# Tuning a minibinder against a DUF86 protein

The surface covered by this binder lies on a DUF86 domain-containing protein from Sulfolobaceae. It is mostly helical, with a few loop residues, and mixes nonpolar side chains with acidic and basic ones.

Target sequence: MSTRFWLLYKNIEKGTKVSLDEFSENKELNYEVRNSSLSLYRDVITEASRIVNESEDSKIIWELLRRNIISVSLAQELIDISKIIANIFSIDDAVIYSMLVRIMEDLEELYFSIQKYLSSNA

Starting sequence of the 70-residue minibinder: SEEKIREFLERAKAVDRAIHAVPEEILRQADEEGGEEAERRARVALRALRRVKRAFGRLTLGRLRALLAE

A model of the two together, with the target as the first chain:
């Protein structure tokens, strides 16, 4: 799980190192970034789902906030991400590209928040 | 409107190209130079690029949302 997290994270990071023009023109990179964003989000949200015993994304995120596992600001970011993830392959290049750093950093913060919670409640 | 969105995206692409110019030159020079100091400068450049792209990406998305709501 942790090895897979960093692999997916690095795949998304590739999109942040190129211009929007390069991201749009390189179809393999474009697909890899969109697919890794979806996969990383699903992996971390699925882990959170098991902790808070909720199945709907918005309910999972709000329960994480209610339990003080994440901050209000991170919860708001994750709601934004949840709204675009379902259409990750159809949203405009400029939209997904504009969110890549947020996706990376917010999912990393969620991942560590979950790990911190689990280590404190073991 | 679609025309306003297209015009905005074109300008956003130009700014994005400018954002990449300095970090790309620093990374190119680091690749040529090699060594630990060059790698450190490359890491600093990449972190700076990431911070700028996060801020610019947030502004870009905010403007796109506003234009779509019109």
């Amino acid at each position: 799980m942790s090895t897979r997290f960093w692999l997916l994270y690095k795949n998304i990071e590739k999109g942040t190192k190129v211009s929007l023009d390069e991201f749009s023109e390189n179809k393999e990179l474009n697909y890899e970034v969109r697919n890794s964003s979806l996969s990383l989000y699903r992996d971390v949200i699925t882990e959170a789902s098991r902790i808070v015993n909720e199945s709907e994304d918005s309910k999972i995120i709000w329960e994480l906030l209610r339990r003080n596992i994440i901050s209000v600001s991170l919860a708001q970011e994750l709601i934004d991400i949840s709204k675009i993830i379902a259409n990750i392959f159809s949203i405009d290049d400029a939209v997904i590209y504009s969110m890549l750093v947020r996706i990376m950093e917010d999912l990393e913060e969620l991942y560590f928040s979950i790990q911190k919670y689990l280590s404190s409640n073991a | 409107s679609e025309e306003k969105i297209r015009e905005f995206l074109e300008r956003a692409k130009a700014v994005d190209r400018a954002i990449h110019a300095v970090p790309e030159e620093i990374l190119r020079q680091a690749d040529e130079e090699g060594g630990e100091e060059a790698e450190r400068r490359a890491r600093v450049a990449l972190r700076a690029l990431r911070r700028v792209k996060r801020a610019f990406g947030r502004l870009t998305l905010g403007r796109l949302r506003a234009l779509l709501a019109e």

The binder's first helix lay along target residues K17 to D21 and Y97, while its second reached E77 and the stretch from V95 to D106. Every structure and binding outcome here was computed, and none was measured. Each candidate was made from the best design so far, called the reference, and compared with it.

## 1. D16L

Binder D16, in the first helix, hydrogen-bonded to the backbone of target L20 and to Y97, against which it also rested. In the D16L variant, the predicted bond with the target was stronger than in the starting design.

The leucine nestled among target L20, A94, Y97 and S98. This largely nonpolar patch probably suited it better than a carboxylate, which is costly to strip of water. Among other shifts, binder R51 gained a salt bridge to target E105, while binder R50 lost one to E13. D16L was carried forward.

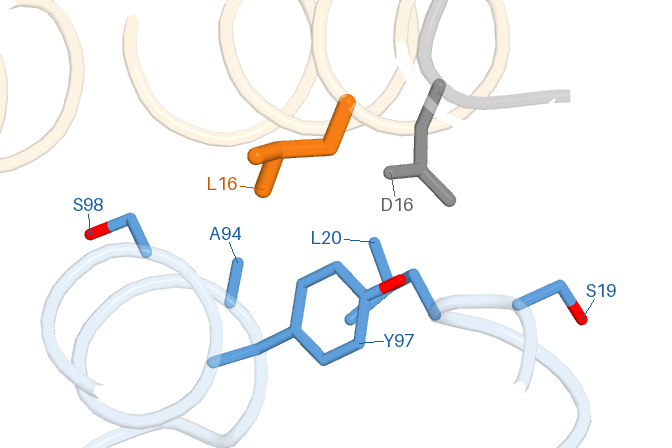
D16L, with the old side chain in gray, the new one in orange, and target S19, L20, A94, Y97 and S98 in blue. Each close-up shows one of several predicted models, with close polar atoms joined by dashes; the text counts only contacts that most of the models share.

## 2. L9F+R58M+L64A

Binder L9 grazed target D92 and V95, and L64 leaned on V95. Binder R58 formed a salt bridge with target E77 while lying against the like-charged R102. According to the prediction, L9F+R58M+L64A made the binder far worse at holding the target.

No reliable pose emerged. Losing the salt bridge or the packing on V95 may have mattered, but the substitutions could not be judged separately.

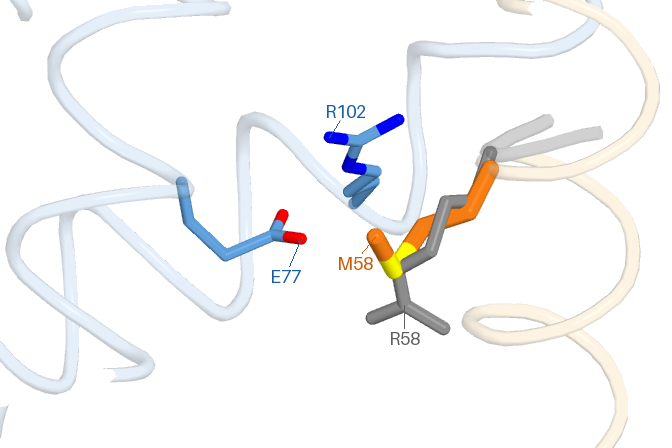
R58M beside target E77 and R102.

## 3. H20M+R54K+G57Q

Binder H20 rested on target V18 and S19, and G57 skimmed S98, M99 and R102. Binder R54 lay against R102 and made salt bridges with target E77, E105 and D106. With H20M+R54K+G57Q in place, the modelled binder appeared to underperform the reference by a wide margin.

Its placement was uncertain. Lysine may have been unable to span the acids as arginine did, and glutamine may have crowded the glycine's space.

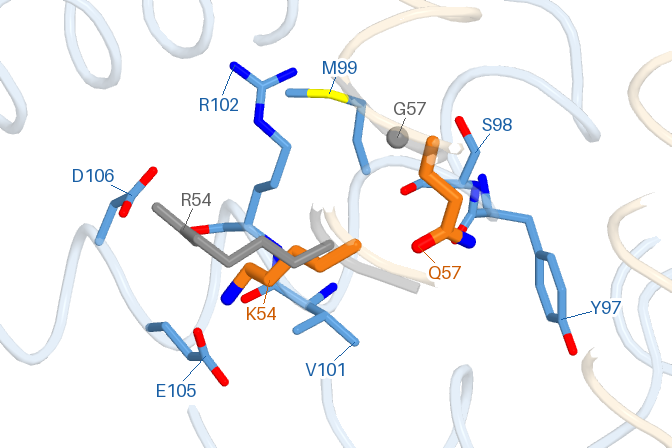
R54K and G57Q laid onto the reference pose, near target S98, M99, R102, E105 and D106.

## 4. H20N

Here binder H20, on the target's V18 and S19 loop, was changed alone. In the H20N variant, the computed bond with the target was far weaker than in the reference.

The prediction gave no trustworthy arrangement. Asparagine can mimic some of histidine's hydrogen bonds, so the ring's size and shape probably mattered.

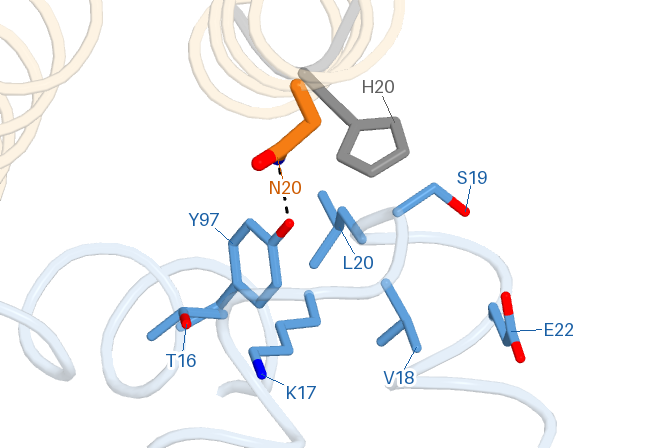
H20N near target K17, V18, S19, L20 and Y97.

## 5. R17K+R54H+R58D

All three binder arginines paired with target acids: R17 with D21, R54 with E77, E105 and D106, and R58 with E77. According to the prediction, R17K+R54H+R58D left the binder much less able to hold the target.

It could not be placed with confidence. A mostly neutral histidine and a negative aspartate were plausibly poor partners for the acidic cluster.

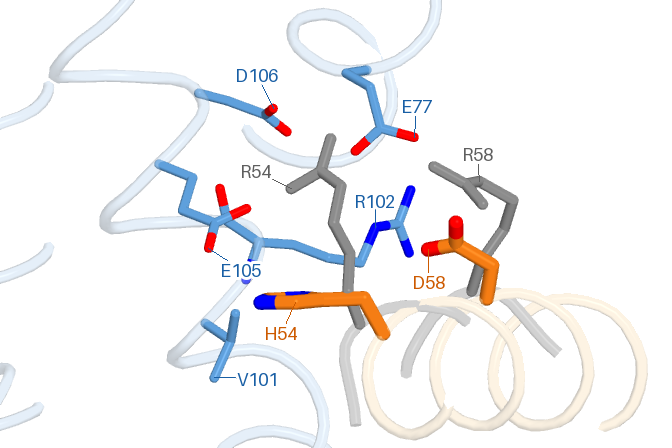
R54H and R58D laid onto the reference pose, near target E77, R102, E105 and D106.

## 6. L16K+G57L+L61V

Binder L16 sat among target L20, A94, Y97 and S98. Binder G57 brushed S98, M99 and R102, and L61 touched D80, I84 and M99. With L16K+G57L+L61V in place, the binder was predicted to fall far short of the reference.

There was no dependable pose to inspect. A charge in the nonpolar patch, extra bulk at 57 and shorter reach at 61 were all possible causes.

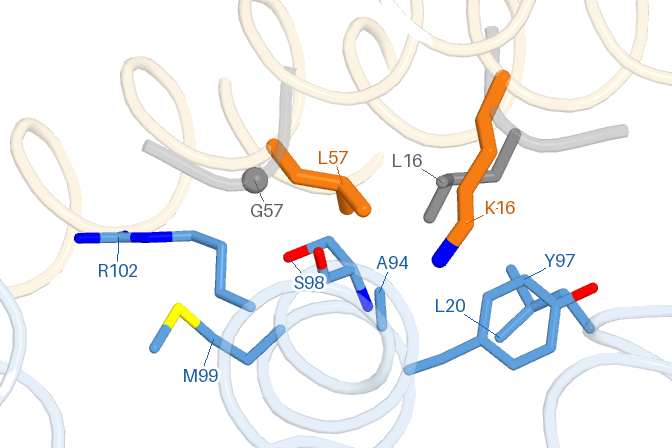
L16K and G57L laid onto the reference pose, near target L20, A94, Y97, S98, M99 and R102.

## 7. R65I

Binder R65 made a salt bridge with target D80, close to the positive K83. In the R65I variant, the predicted bond was about as strong as in the reference.

The isoleucine only grazed K83. Removing an attraction and a repulsion together may have evened out, and the substitution was not kept.

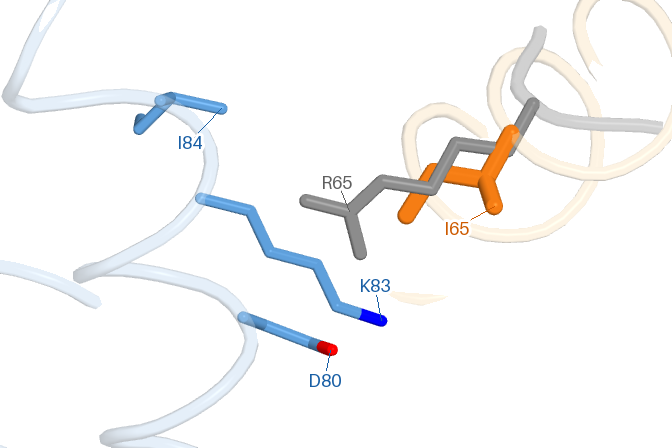
R65I beside target D80, K83 and I84.

## 8. P23Q

Binder P23, in the first helix, had no lasting contact with the target. According to the prediction, P23Q made the binder far better at holding the target.

The glutamine hydrogen-bonded to the backbone of target T16, and binder R50 regained the packing against target V101 seen in the starting design. Proline lacks the backbone NH that helices use for hydrogen bonding, so replacing it may also have steadied the helix. This candidate became the reference.

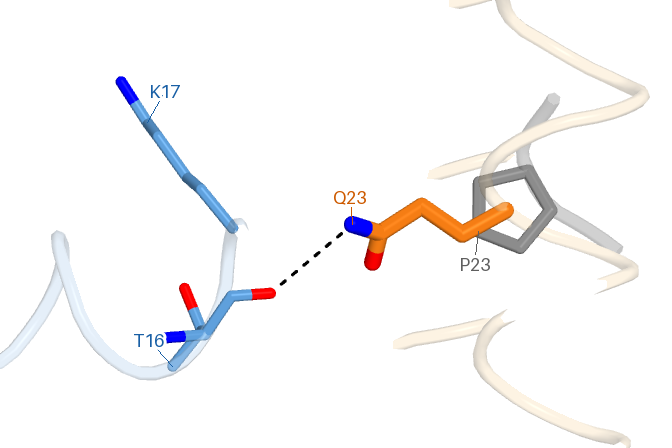
P23Q beside target T16 and K17.

## 9. H20K+E24W+L64M

Binder H20 lay on target V18 and S19, here with a hydrogen bond to the V18 backbone. Binder E24 brushed target K17, and L64 touched V95. With H20K+E24W+L64M in place, the modelled binder appeared to trail the reference badly.

The pose changed. Binder M64 met target A94 and V95, but K20 and W24 found no steady partners. Losing the histidine's hold on the loop was a plausible contributor.

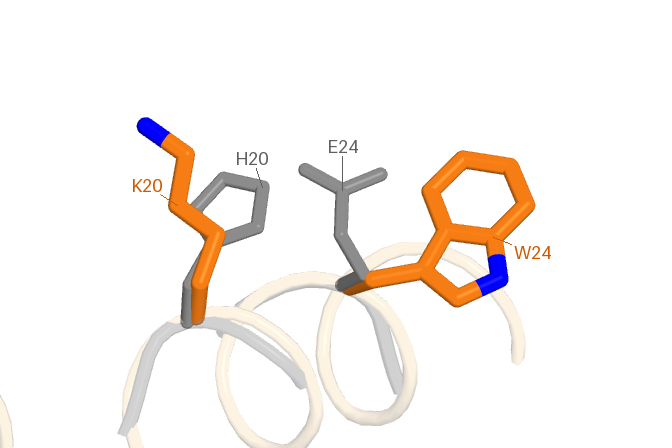
H20K and E24W, with the old binder laid onto the new pose and no target residue near enough to draw.

## 10. D31R

Binder D31, in the first helix, made no steady target contact. In the D31R variant, the computed bond was roughly as strong as in the reference.

The arginine made none either, which probably explains why reversing the charge mattered so little. D31 stayed.

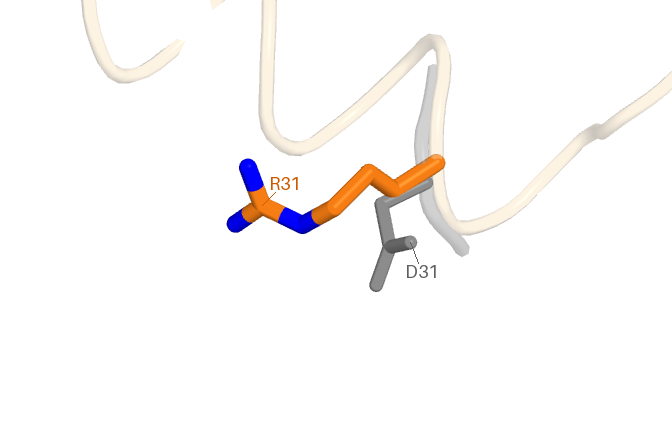
D31R, with no target residue near enough to draw.

## 11. H20E

This substitution put an acid where binder H20 met target V18 and S19. According to the prediction, H20E made the binder much worse at holding the target.

No convincing pose was found. Since neutral asparagine had also fared poorly, the missing ring seemed a better explanation than charge alone.

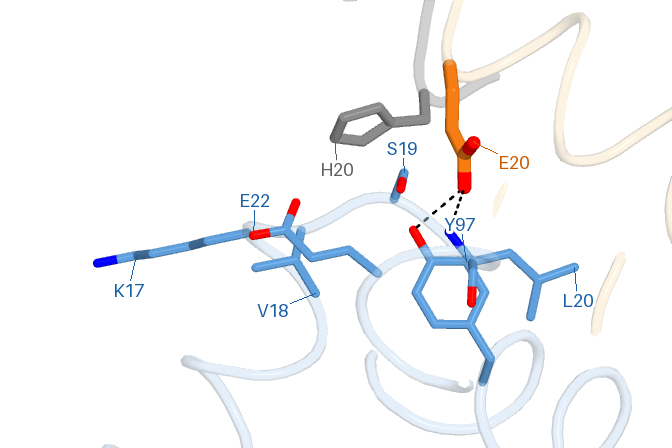
H20E near target V18, S19, L20, E22 and Y97.

## 12. E24Y+R58H+T60V

Binder E24 and T60 lightly touched target K17 and S98, respectively, while R58 paired with E77 beside the positive R102. With E24Y+R58H+T60V in place, the binder was predicted to outbind the reference.

Binder H58 hydrogen-bonded to target E77 and R102 and still rested on R102. Binder V60 settled against S98, and Y24 had no steady contact. Less repulsion and closer packing may both have helped, though no substitution was tested alone. All three were carried forward.

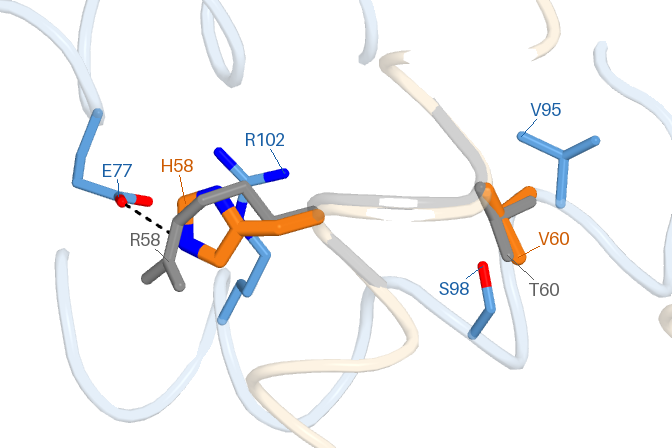
R58H and T60V beside target E77, V95, S98 and R102.

## 13. Q23F+G57L+L61S

Binder Q23 hydrogen-bonded to the target's T16 backbone, G57 skimmed S98, M99 and R102, and L61 lay against D80 and M99. In the Q23F+G57L+L61S variant, the predicted bond was far weaker than in the reference.

The binder's position was unresolved. Phenylalanine cannot make the glutamine's hydrogen bond, leucine adds bulk and serine offers little packing, so any of them could have contributed.

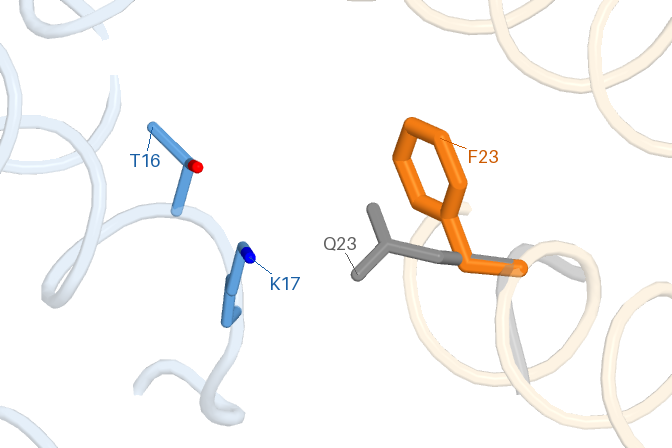
Q23F laid onto the reference pose, beside target T16 and K17.

## 14. H20L

Binder H20, still on target V18 and S19, was exchanged for a nonpolar side chain. According to the prediction, H20L left the binder far poorer at holding the target.

In an altered pose, the new leucine touched target A94, Y97 and S98, the patch that binder L16 occupied in the reference. This suggested that the histidine helped keep the helix in register.

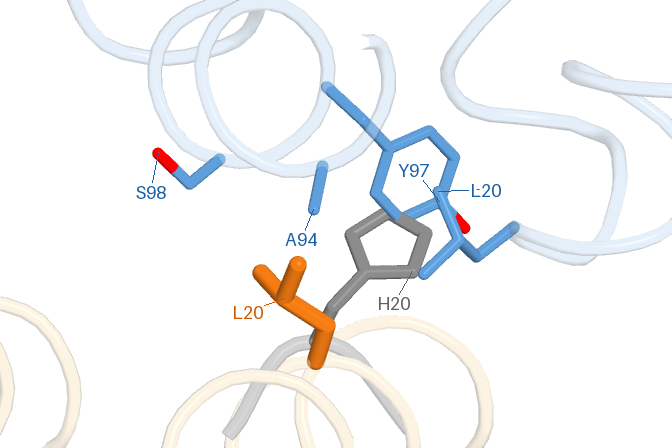
H20L, with the old binder laid onto the new pose, near target L20, A94, Y97 and S98.

## 15. L9R+R54K+H58R

Binder L9 grazed target D92 and V95, R54 bridged E77, E105 and D106, and H58 hydrogen-bonded to E77 and R102. With L9R+R54K+H58R in place, the modelled binder appeared to underperform the reference greatly.

Binder R9 had no steady partner. K54 lay against target V101, R102 and E105 but kept only the E105 salt bridge, and R58 again paired with E77 beside the positive R102. A thinner charge network and renewed repulsion may have shared the blame.

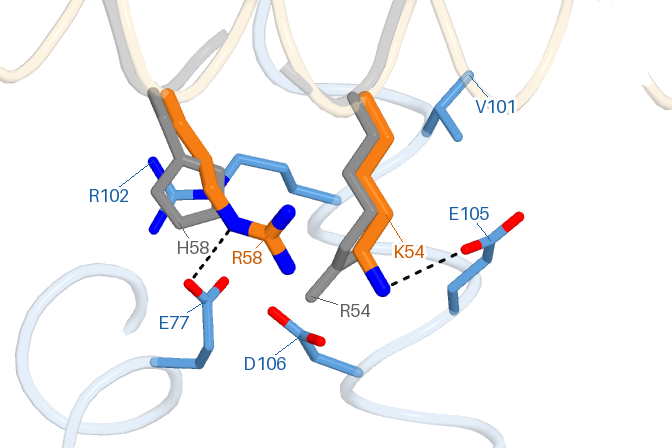
R54K and H58R beside target E77, V101, R102, E105 and D106.

## 16. K13R

Binder K13, in the first helix, rested on target L20 and A94. In the K13R variant, the computed bond was about as strong as in the reference.

The arginine kept both contacts and added a salt bridge to target D92, perhaps too exposed to water to count for much. K13 was retained.

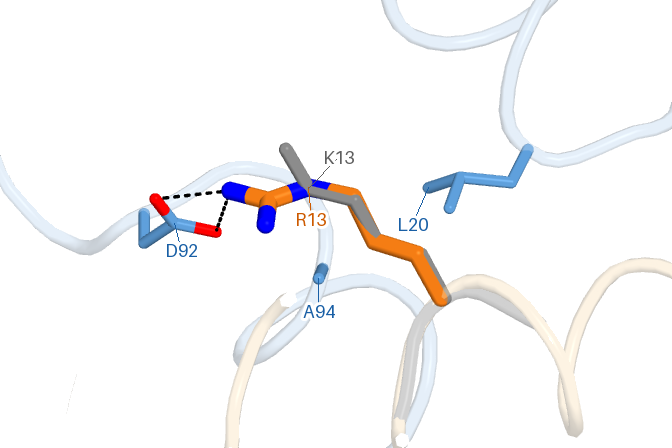
K13R beside target L20, D92 and A94.

## 17. K13E

The same binder lysine, lying on target L20 and A94, became a glutamate. According to the prediction, K13E made the binder far worse at holding the target.

No reliable pose remained. With both lysine and arginine tolerated, repulsion from target D92 was a reasonable explanation.

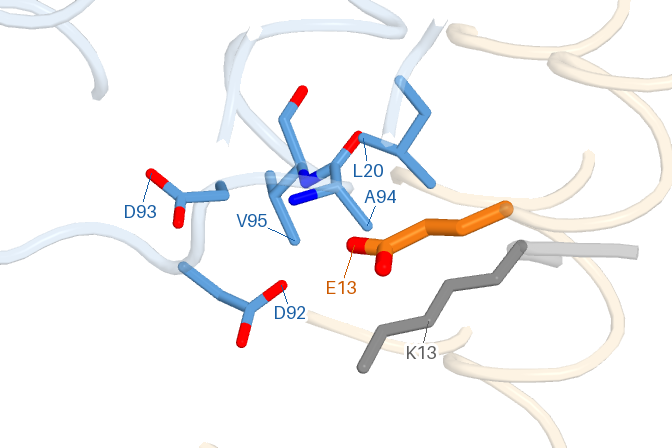
K13E laid onto the reference pose, near target L20, D92, D93, A94 and V95.

## What this target wants from a binder

The best design was candidate 12, carrying D16L+P23Q+E24Y+R58H+T60V. Its predicted binding was far better than the starting design's, and its interface was modelled with confidence.

Final sequence: SEEKIREFLERAKAVLRAIHAVQYEILRQADEEGGEEAERRARVALRALRRVKRAFGHLVLGRLRALLAE

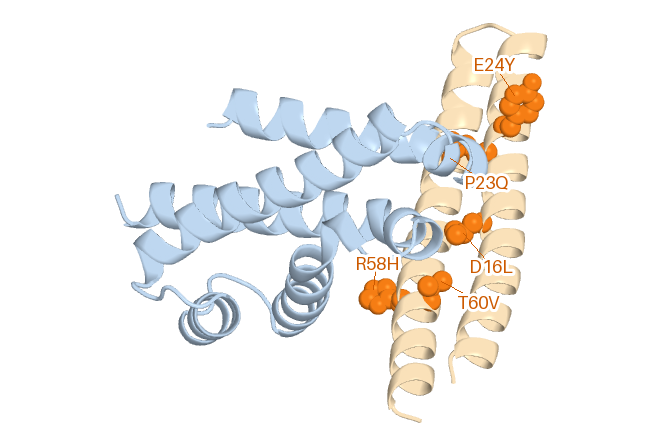
The final complex, with the target in pale blue, the binder in pale orange and the side chains that differ from the start as orange spheres.

On the binder's first helix, the predictions favored leucine at 16 for the patch around target L20 and Y97, histidine at 20 for the V18 and S19 loop, and glutamine at 23 for the T16 backbone. They also preferred a positive side chain at 13, near target D92, to an acidic one.

On the second helix, the evidence came mostly from combined substitutions and was less direct. The favored arrangement had arginine at 54 spanning target E77, E105 and D106, histidine at 58 linking E77 and R102, glycine at 57, and nonpolar side chains at 60, 61 and 64. Binder positions 31 and 65 each tolerated the one substitution tried.

The predictions argued most clearly against replacing binder H20 or putting an acid at 13 or 16. More tentatively, they disfavored adding bulk at 57, shrinking 61 or giving up the arginine at 54.